# Side-chain replacements in a nanobody against an HSF-type DNA-binding domain-containing protein

The target is an HSF-type DNA-binding domain-containing protein from Brassicaceae.

Target sequence: MLQFNSDLYGVLEDPSLESIISWSKSNKSFVIWDPKELIDRGILAQYCYQDLPMLFRFLRLHGFTKVKGSRHLEFGHKKYFARGHPELMEKLQLEVAEKIKKKA

Starting nanobody, numbered sequentially: DVQLVESGGGLVHPGGSLRLSCAASGRTESIYNMGWFRQAPGKDREFVAAIFWDDGATYYADSVQGRFTISRDNDKNSVYLQMNSLKPEDTAVYYCAARVLVVLGGYPLYADYWGRGTQVTVSS

Nothing here is measured: all structures and effects on binding are predictions.

## Y32H + F52Y + Y107I

The starting design is the first reference, meaning the best design so far. Its Y32 (CDR1) rests on target F58 and L61, F52 (CDR2) on M54 and R57, and Y107 (CDR3) on Q93. Predicted binding under these replacements is severely impaired. The variant has no reliable pose, and the loss cannot be assigned to any one replacement.

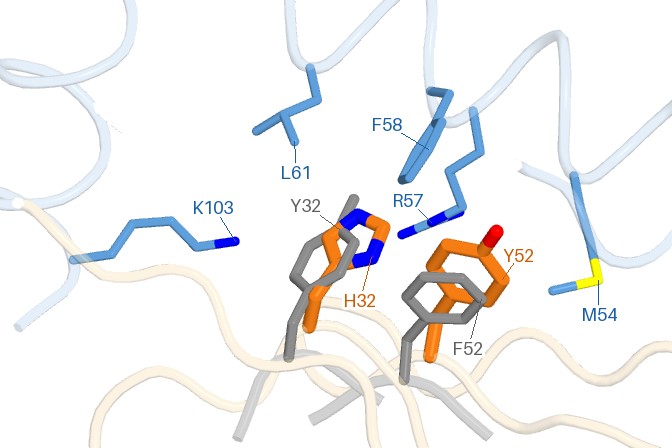
F52Y and Y32H near target M54, R57, F58, L61 and K103, with old side chains gray, new ones orange and target residues blue. In every panel, a dashed line is a polar contact in that particular model; some don't hold up in repeat predictions, and the text doesn't count them.

## L101K

Binder L101, in CDR3, lies against target I100. Lysine here is expected to weaken the complex greatly. No dependable pose emerges, probably because a charged group is a poor partner for a hydrophobic isoleucine.

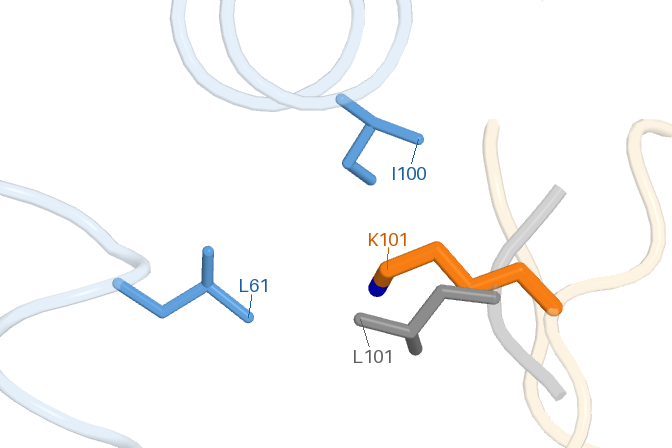
L101K with target L61 and I100.

## Y59W

Binder Y59, in CDR2, covers target P53, M54 and R57 and hydrogen-bonds to R57. With tryptophan, the binder is expected to bind less tightly. Its placement becomes uncertain; the larger indole lacks the hydroxyl and may fit this surface poorly.

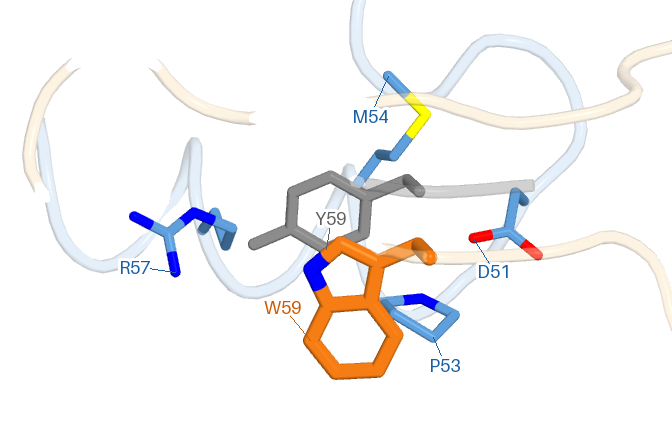
Y59W with target D51, P53, M54 and R57.

## L109W

Binder L109, in CDR3, only grazes target Q3. The prediction counts L109W as a gain for binding, and the variant becomes the reference. W109 lies against target M1, whose flexible, nonpolar side chain plausibly suits a broad ring. Binder Y107 also leaves Q93 for M1 and a hydrogen bond to E90, while Y32 loses target L61 and Y110 loses F58.

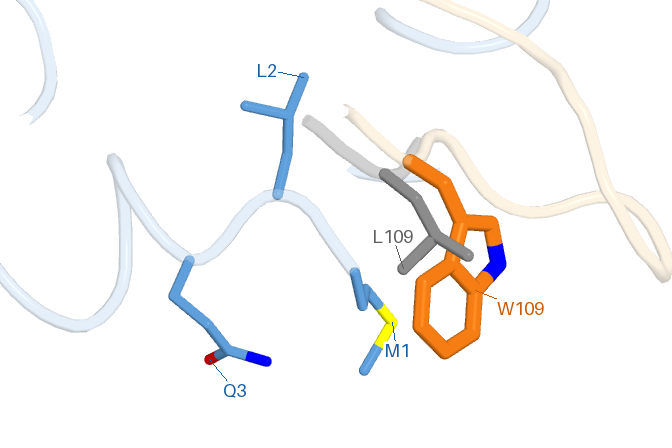
L109W with target M1, L2 and Q3.

## D54S + L101R + P108I

Binder D54 (CDR2) forms a salt bridge with target R57, and L101 touches I100. P108 (CDR3) contacts target L2, Q93, V96 and A97, with a backbone hydrogen bond to L2. This variant is predicted to grip the target far worse. It finds no convincing pose. Arginine at 101 may repeat the difficulty seen with lysine, although the other replacements could contribute.

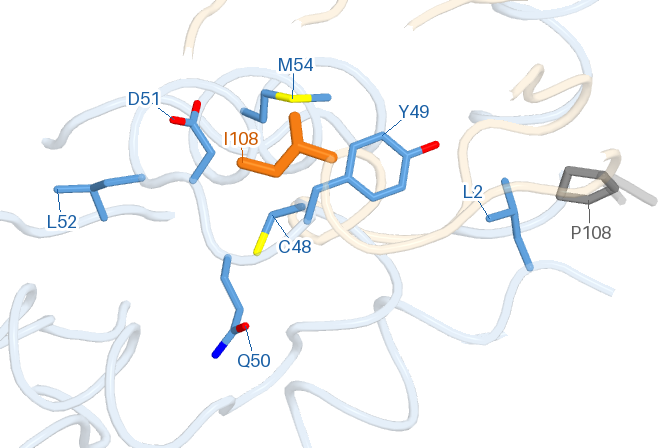
P108I, with the variant laid onto the earlier design's pose, beside target L2, C48, Y49, Q50, D51, L52 and M54.

## A57G + P108L + W109Y

Binder A57 (CDR2) brushes target R57, P108 bridges L2 and the helix around Q93, and W109 covers M1. Computed binding after these replacements is sharply reduced. G57 has no stable contact, and Y109 keeps M1. L108 touches target V96, A97 and I100 and hydrogen-bonds through its backbone to Q93, but loses L2. Binder V103 also loses target I100 and K101, suggesting that CDR3 sits less favorably.

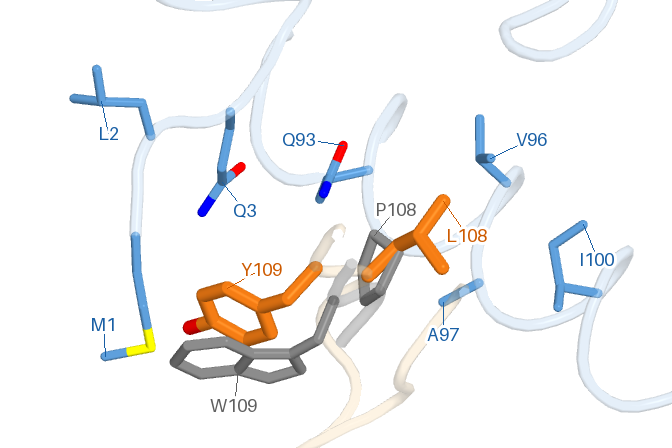
P108L and W109Y with target M1, L2, Q3, Q93, V96, A97 and I100.

## Y32F + L101W + V103S

Binder Y32 touches target F58, L101 touches I100, and V103 (CDR3) lies on A97, I100 and K101. Modelled binding under this combination is badly impaired. No trustworthy pose results. Crowding at 101 and lost nonpolar surface at 103 are both possible causes.

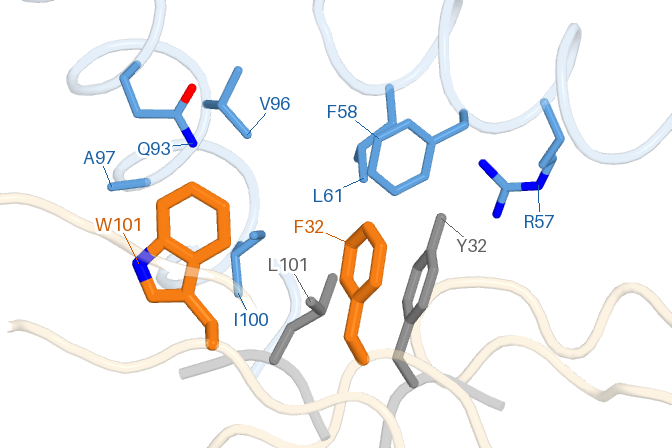
L101W and Y32F with target R57, F58, L61, Q93, V96, A97 and I100.

## P108W

This variant changes only binder P108, the partner of target L2, Q93, V96 and A97. Tryptophan is expected to weaken the complex. W108 reaches further, to target F58, H62 and I100, and hydrogen-bonds to Q93, yet both it and binder Y110 lose L2. Proline probably holds the loop in a shape that engages the target's N-terminus, which a broader side-chain contact does not make up for.

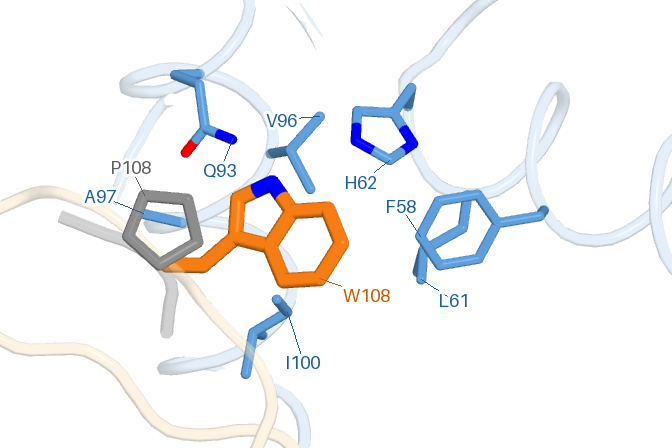
P108W with target F58, L61, H62, Q93, V96, A97 and I100.

## A50I + D55T + R99H

In CDR2, binder A50 touches target M54 and D55 forms a salt bridge with R57. R99 (CDR3) lies on target Y49 and hydrogen-bonds to the backbone of Q46 and Y47. With these replacements, the binder is expected to bind much less tightly. The pose is unresolved, perhaps because threonine cannot form the salt bridge and histidine lacks arginine's reach.

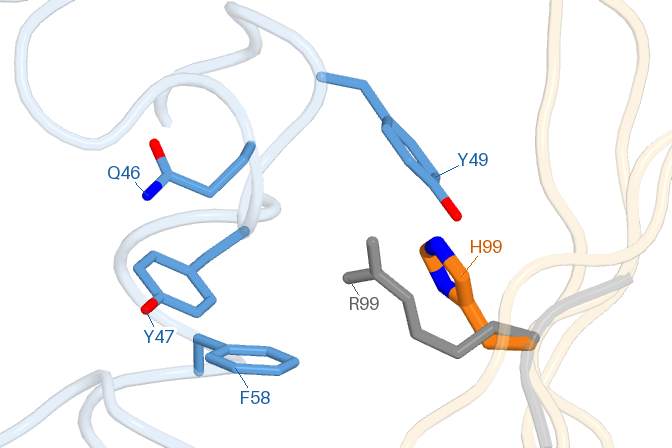
R99H, with the variant laid onto the earlier design's pose, beside target Q46, Y47, Y49 and F58.

## D54Q

Binder D54 pairs with target R57. The prediction marks D54Q as a heavy loss for binding. Neutral Q54 gives up the salt bridge and instead touches and hydrogen-bonds to target K103, while binder P108 loses its hold on L2. In this reference, the charge pair appears to help anchor the binder.

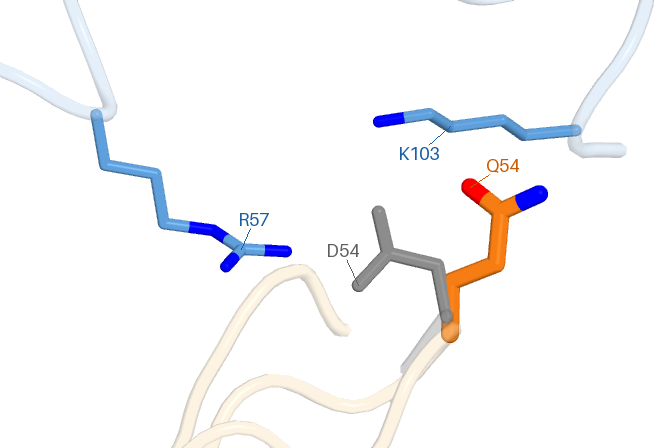
D54Q with target R57 and K103.

## A97I + V100T + Y107H

Binder A97 and V100, both in CDR3, make no stable target contact; Y107 touches M1, E90 and L94 and hydrogen-bonds to E90. This variant is predicted to grip the target better and becomes the reference. I97 reaches target Y49, H107 keeps the bond to E90, and T100 still has no steady partner. The pose shifts, bringing binder Y32 onto L61 and I100 and costing Y59 its hydrogen bond to R57. Isoleucine against an aromatic ring is a plausible benefit, but its effect is not isolated.

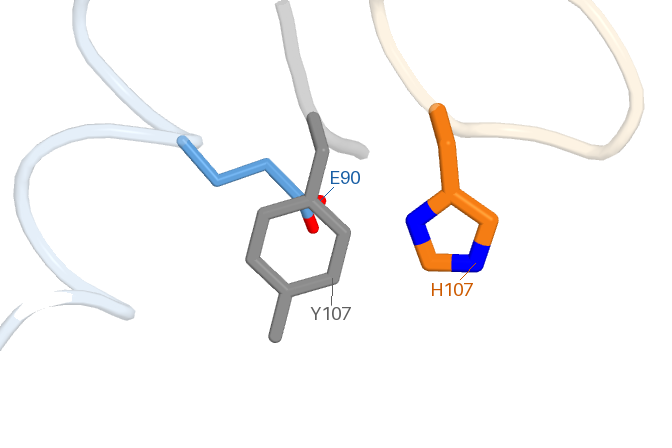
Y107H with target E90, the old binder laid onto the new pose.

## A50V + Y59F + G106S

Binder A50 now barely reaches target M54, Y59 covers P53, M54 and R57, and G106 (CDR3) skims L94. Predicted binding after these replacements is reduced. V50 meets M54, F59 keeps the tyrosine's partners, and S106 grazes E90 and L94. These local contacts do not explain the decline, which may reflect binder I97 losing target Y49, and R99 and Y110 losing Y47.

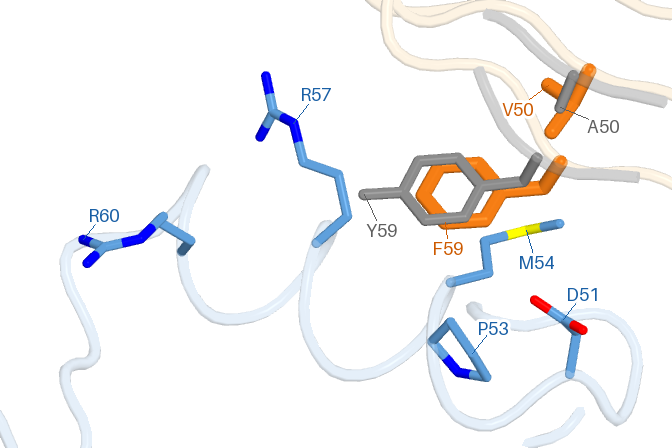
Y59F and A50V with target D51, P53, M54, R57 and R60.

## Y32E + L101G + Y110F

Binder Y32 lies on target F58, L61 and I100, and L101 on V96, A97 and I100. Y110 (CDR3) contacts target L2, F4, Y47, F58, H62 and Q93, hydrogen-bonding to H62 and, backbone to backbone, to L2. Computed binding under these replacements is greatly impaired. The pose shifts, and E32 and G101 scarcely touch the target. F110 sits on F58, L61, H62 and I100 without either hydrogen bond. Lost hydrophobic cover and lost polar anchoring probably both contribute.

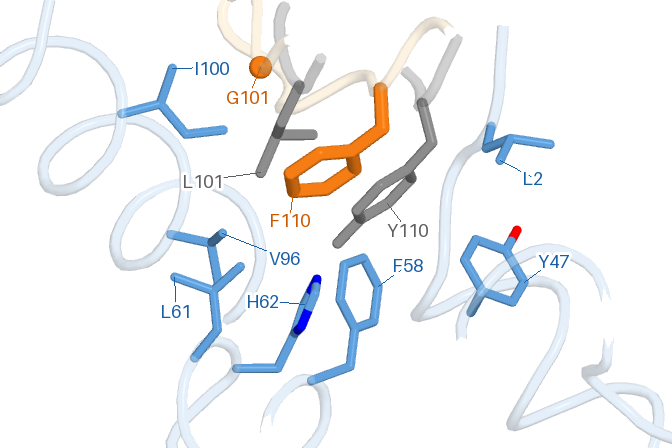
Y110F and L101G with target L2, Y47, F58, L61, H62, V96 and I100.

## W53L + D54Q + R99K

Binder W53 (CDR2) has no stable contact, while D54 pairs with target R57 and contacts K103. R99 touches target Y47 and Y49 and bonds to the backbone of Q46 and Y47. The combination is expected to strengthen the complex and becomes the reference. L53 makes no steady contact, Q54 rests on K103, and K99 keeps Y49 and the bond to Q46. Target Y49 trades a hydrogen bond with binder D112 for one with N33 and regains contact with binder F47. This rearrangement may offset the lost salt bridge; D54Q was harmful alone in an earlier reference, so its effect seems to depend on context.

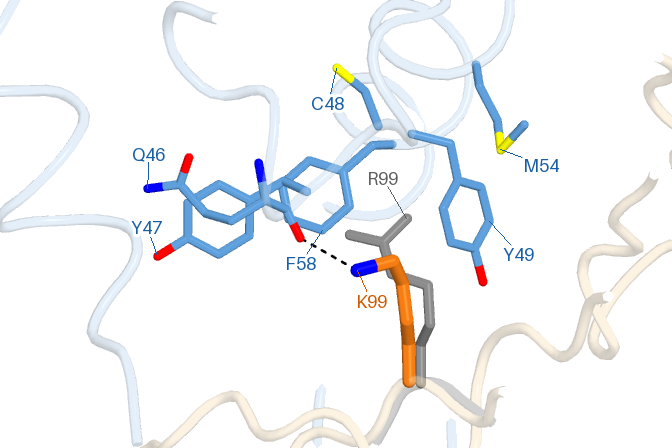
R99K with target Q46, Y47, C48, Y49, M54 and F58.

## L101G

Binder L101 covers target V96, A97 and I100. With glycine, the binder is expected to bind far less tightly. No credible pose remains. Removing the side chain presumably uncovers this hydrophobic patch and loosens CDR3.

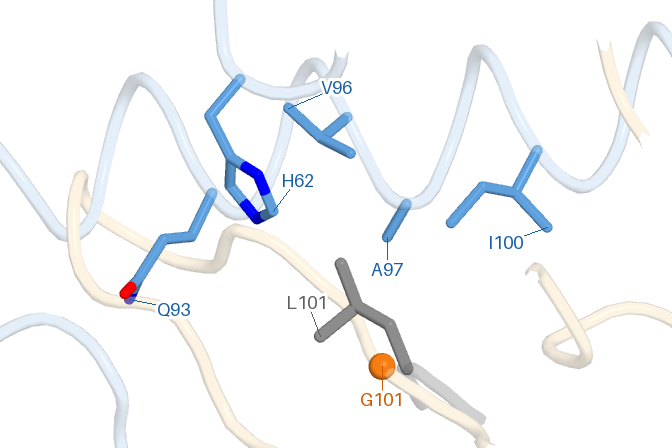
L101G, with the variant laid onto the earlier design's pose, beside target H62, Q93, V96, A97 and I100.

## Y32F + Q54R + Y59D

Binder Y32 contacts target F58, L61 and I100, Q54 contacts K103, and Y59 contacts P53, M54 and R57. The prediction counts this combination as a large loss for binding. The binder cannot be placed with confidence. Arginine may be repelled by target R57 and K103, and aspartate removes the ring covering P53 and M54.

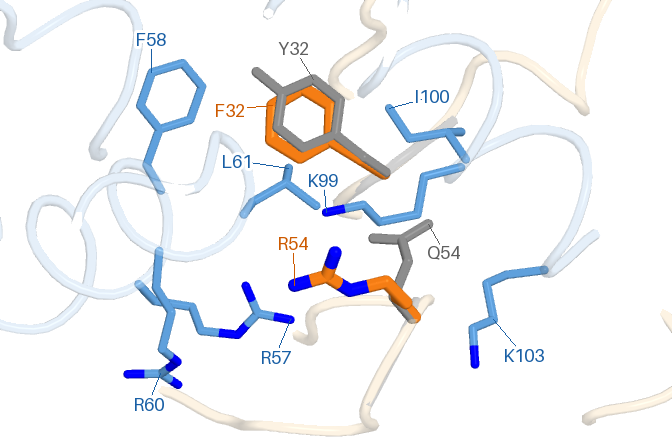
Q54R and Y32F, with the variant laid onto the earlier design's pose, beside target R57, F58, R60, L61, K99, I100 and K103.

## Y32S + I97W + G106F

Binder Y32 rests on target F58, L61 and I100, I97 touches Y49, and G106 lightly meets L94. This variant is predicted to grip the target far worse. It has no reliable pose. Serine offers little nonpolar surface and the two new rings may crowd CDR3, but these effects cannot be separated.

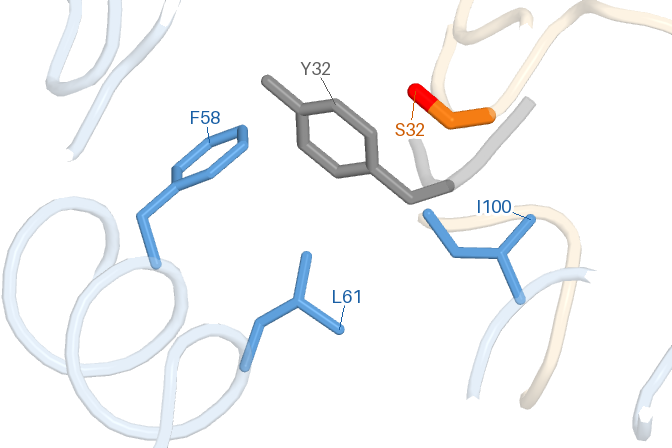
Y32S with target F58, L61 and I100.

## The final design and what the target favors

The best design carries W53L + D54Q + A97I + R99K + V100T + Y107H + L109W. It has a confidently modelled interface and is predicted to bind far better than the starting design.

Final sequence: DVQLVESGGGLVHPGGSLRLSCAASGRTESIYNMGWFRQAPGKDREFVAAIFLQDGATYYADSVQGRFTISRDNDKNSVYLQMNSLKPEDTAVYYCIAKTLVVLGGHPWYADYWGRGTQVTVSS

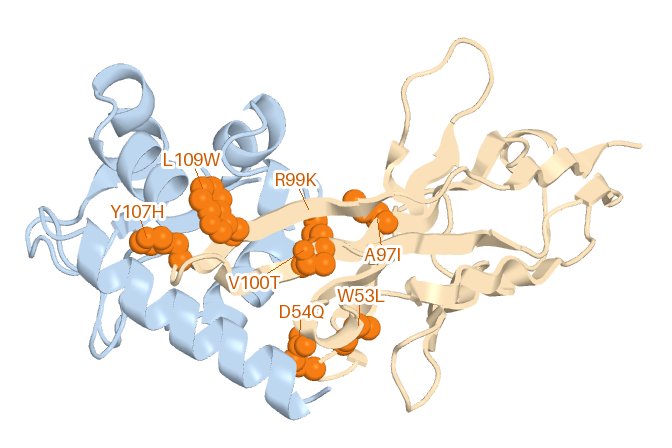
The final complex, with the target pale blue, the binder pale orange and side chains that differ from the start as orange spheres.

The predictions favor a CDR3 that engages both the target's N-terminus and the helix from E90 to I100. Single replacements support leucine at binder 101 against target V96, A97 and I100, proline at 108, and tryptophan at 109 against M1. Binder Y110 adds hydrogen bonds to target L2 and H62, and a hydrogen-bonding ring at 107 suits E90.

Elsewhere, the favored designs keep binder Y32 on target F58 and L61, F52 and Y59 on M54 and R57, and acidic D55 paired with R57. Target Y49 is surrounded by binder N33, F37, F47, A50, I97 and K99, with a long, basic side chain at 99 reaching the backbone of Q46. Apart from Y59, these preferences rest on contacts and combined replacements, so they are less certain.

The predictions disfavor a positive charge or glycine at binder 101, tryptophan at 59 or 108, and new contacts gained at the expense of target L2. Removing the acid at binder 54 is favored only alongside other changes.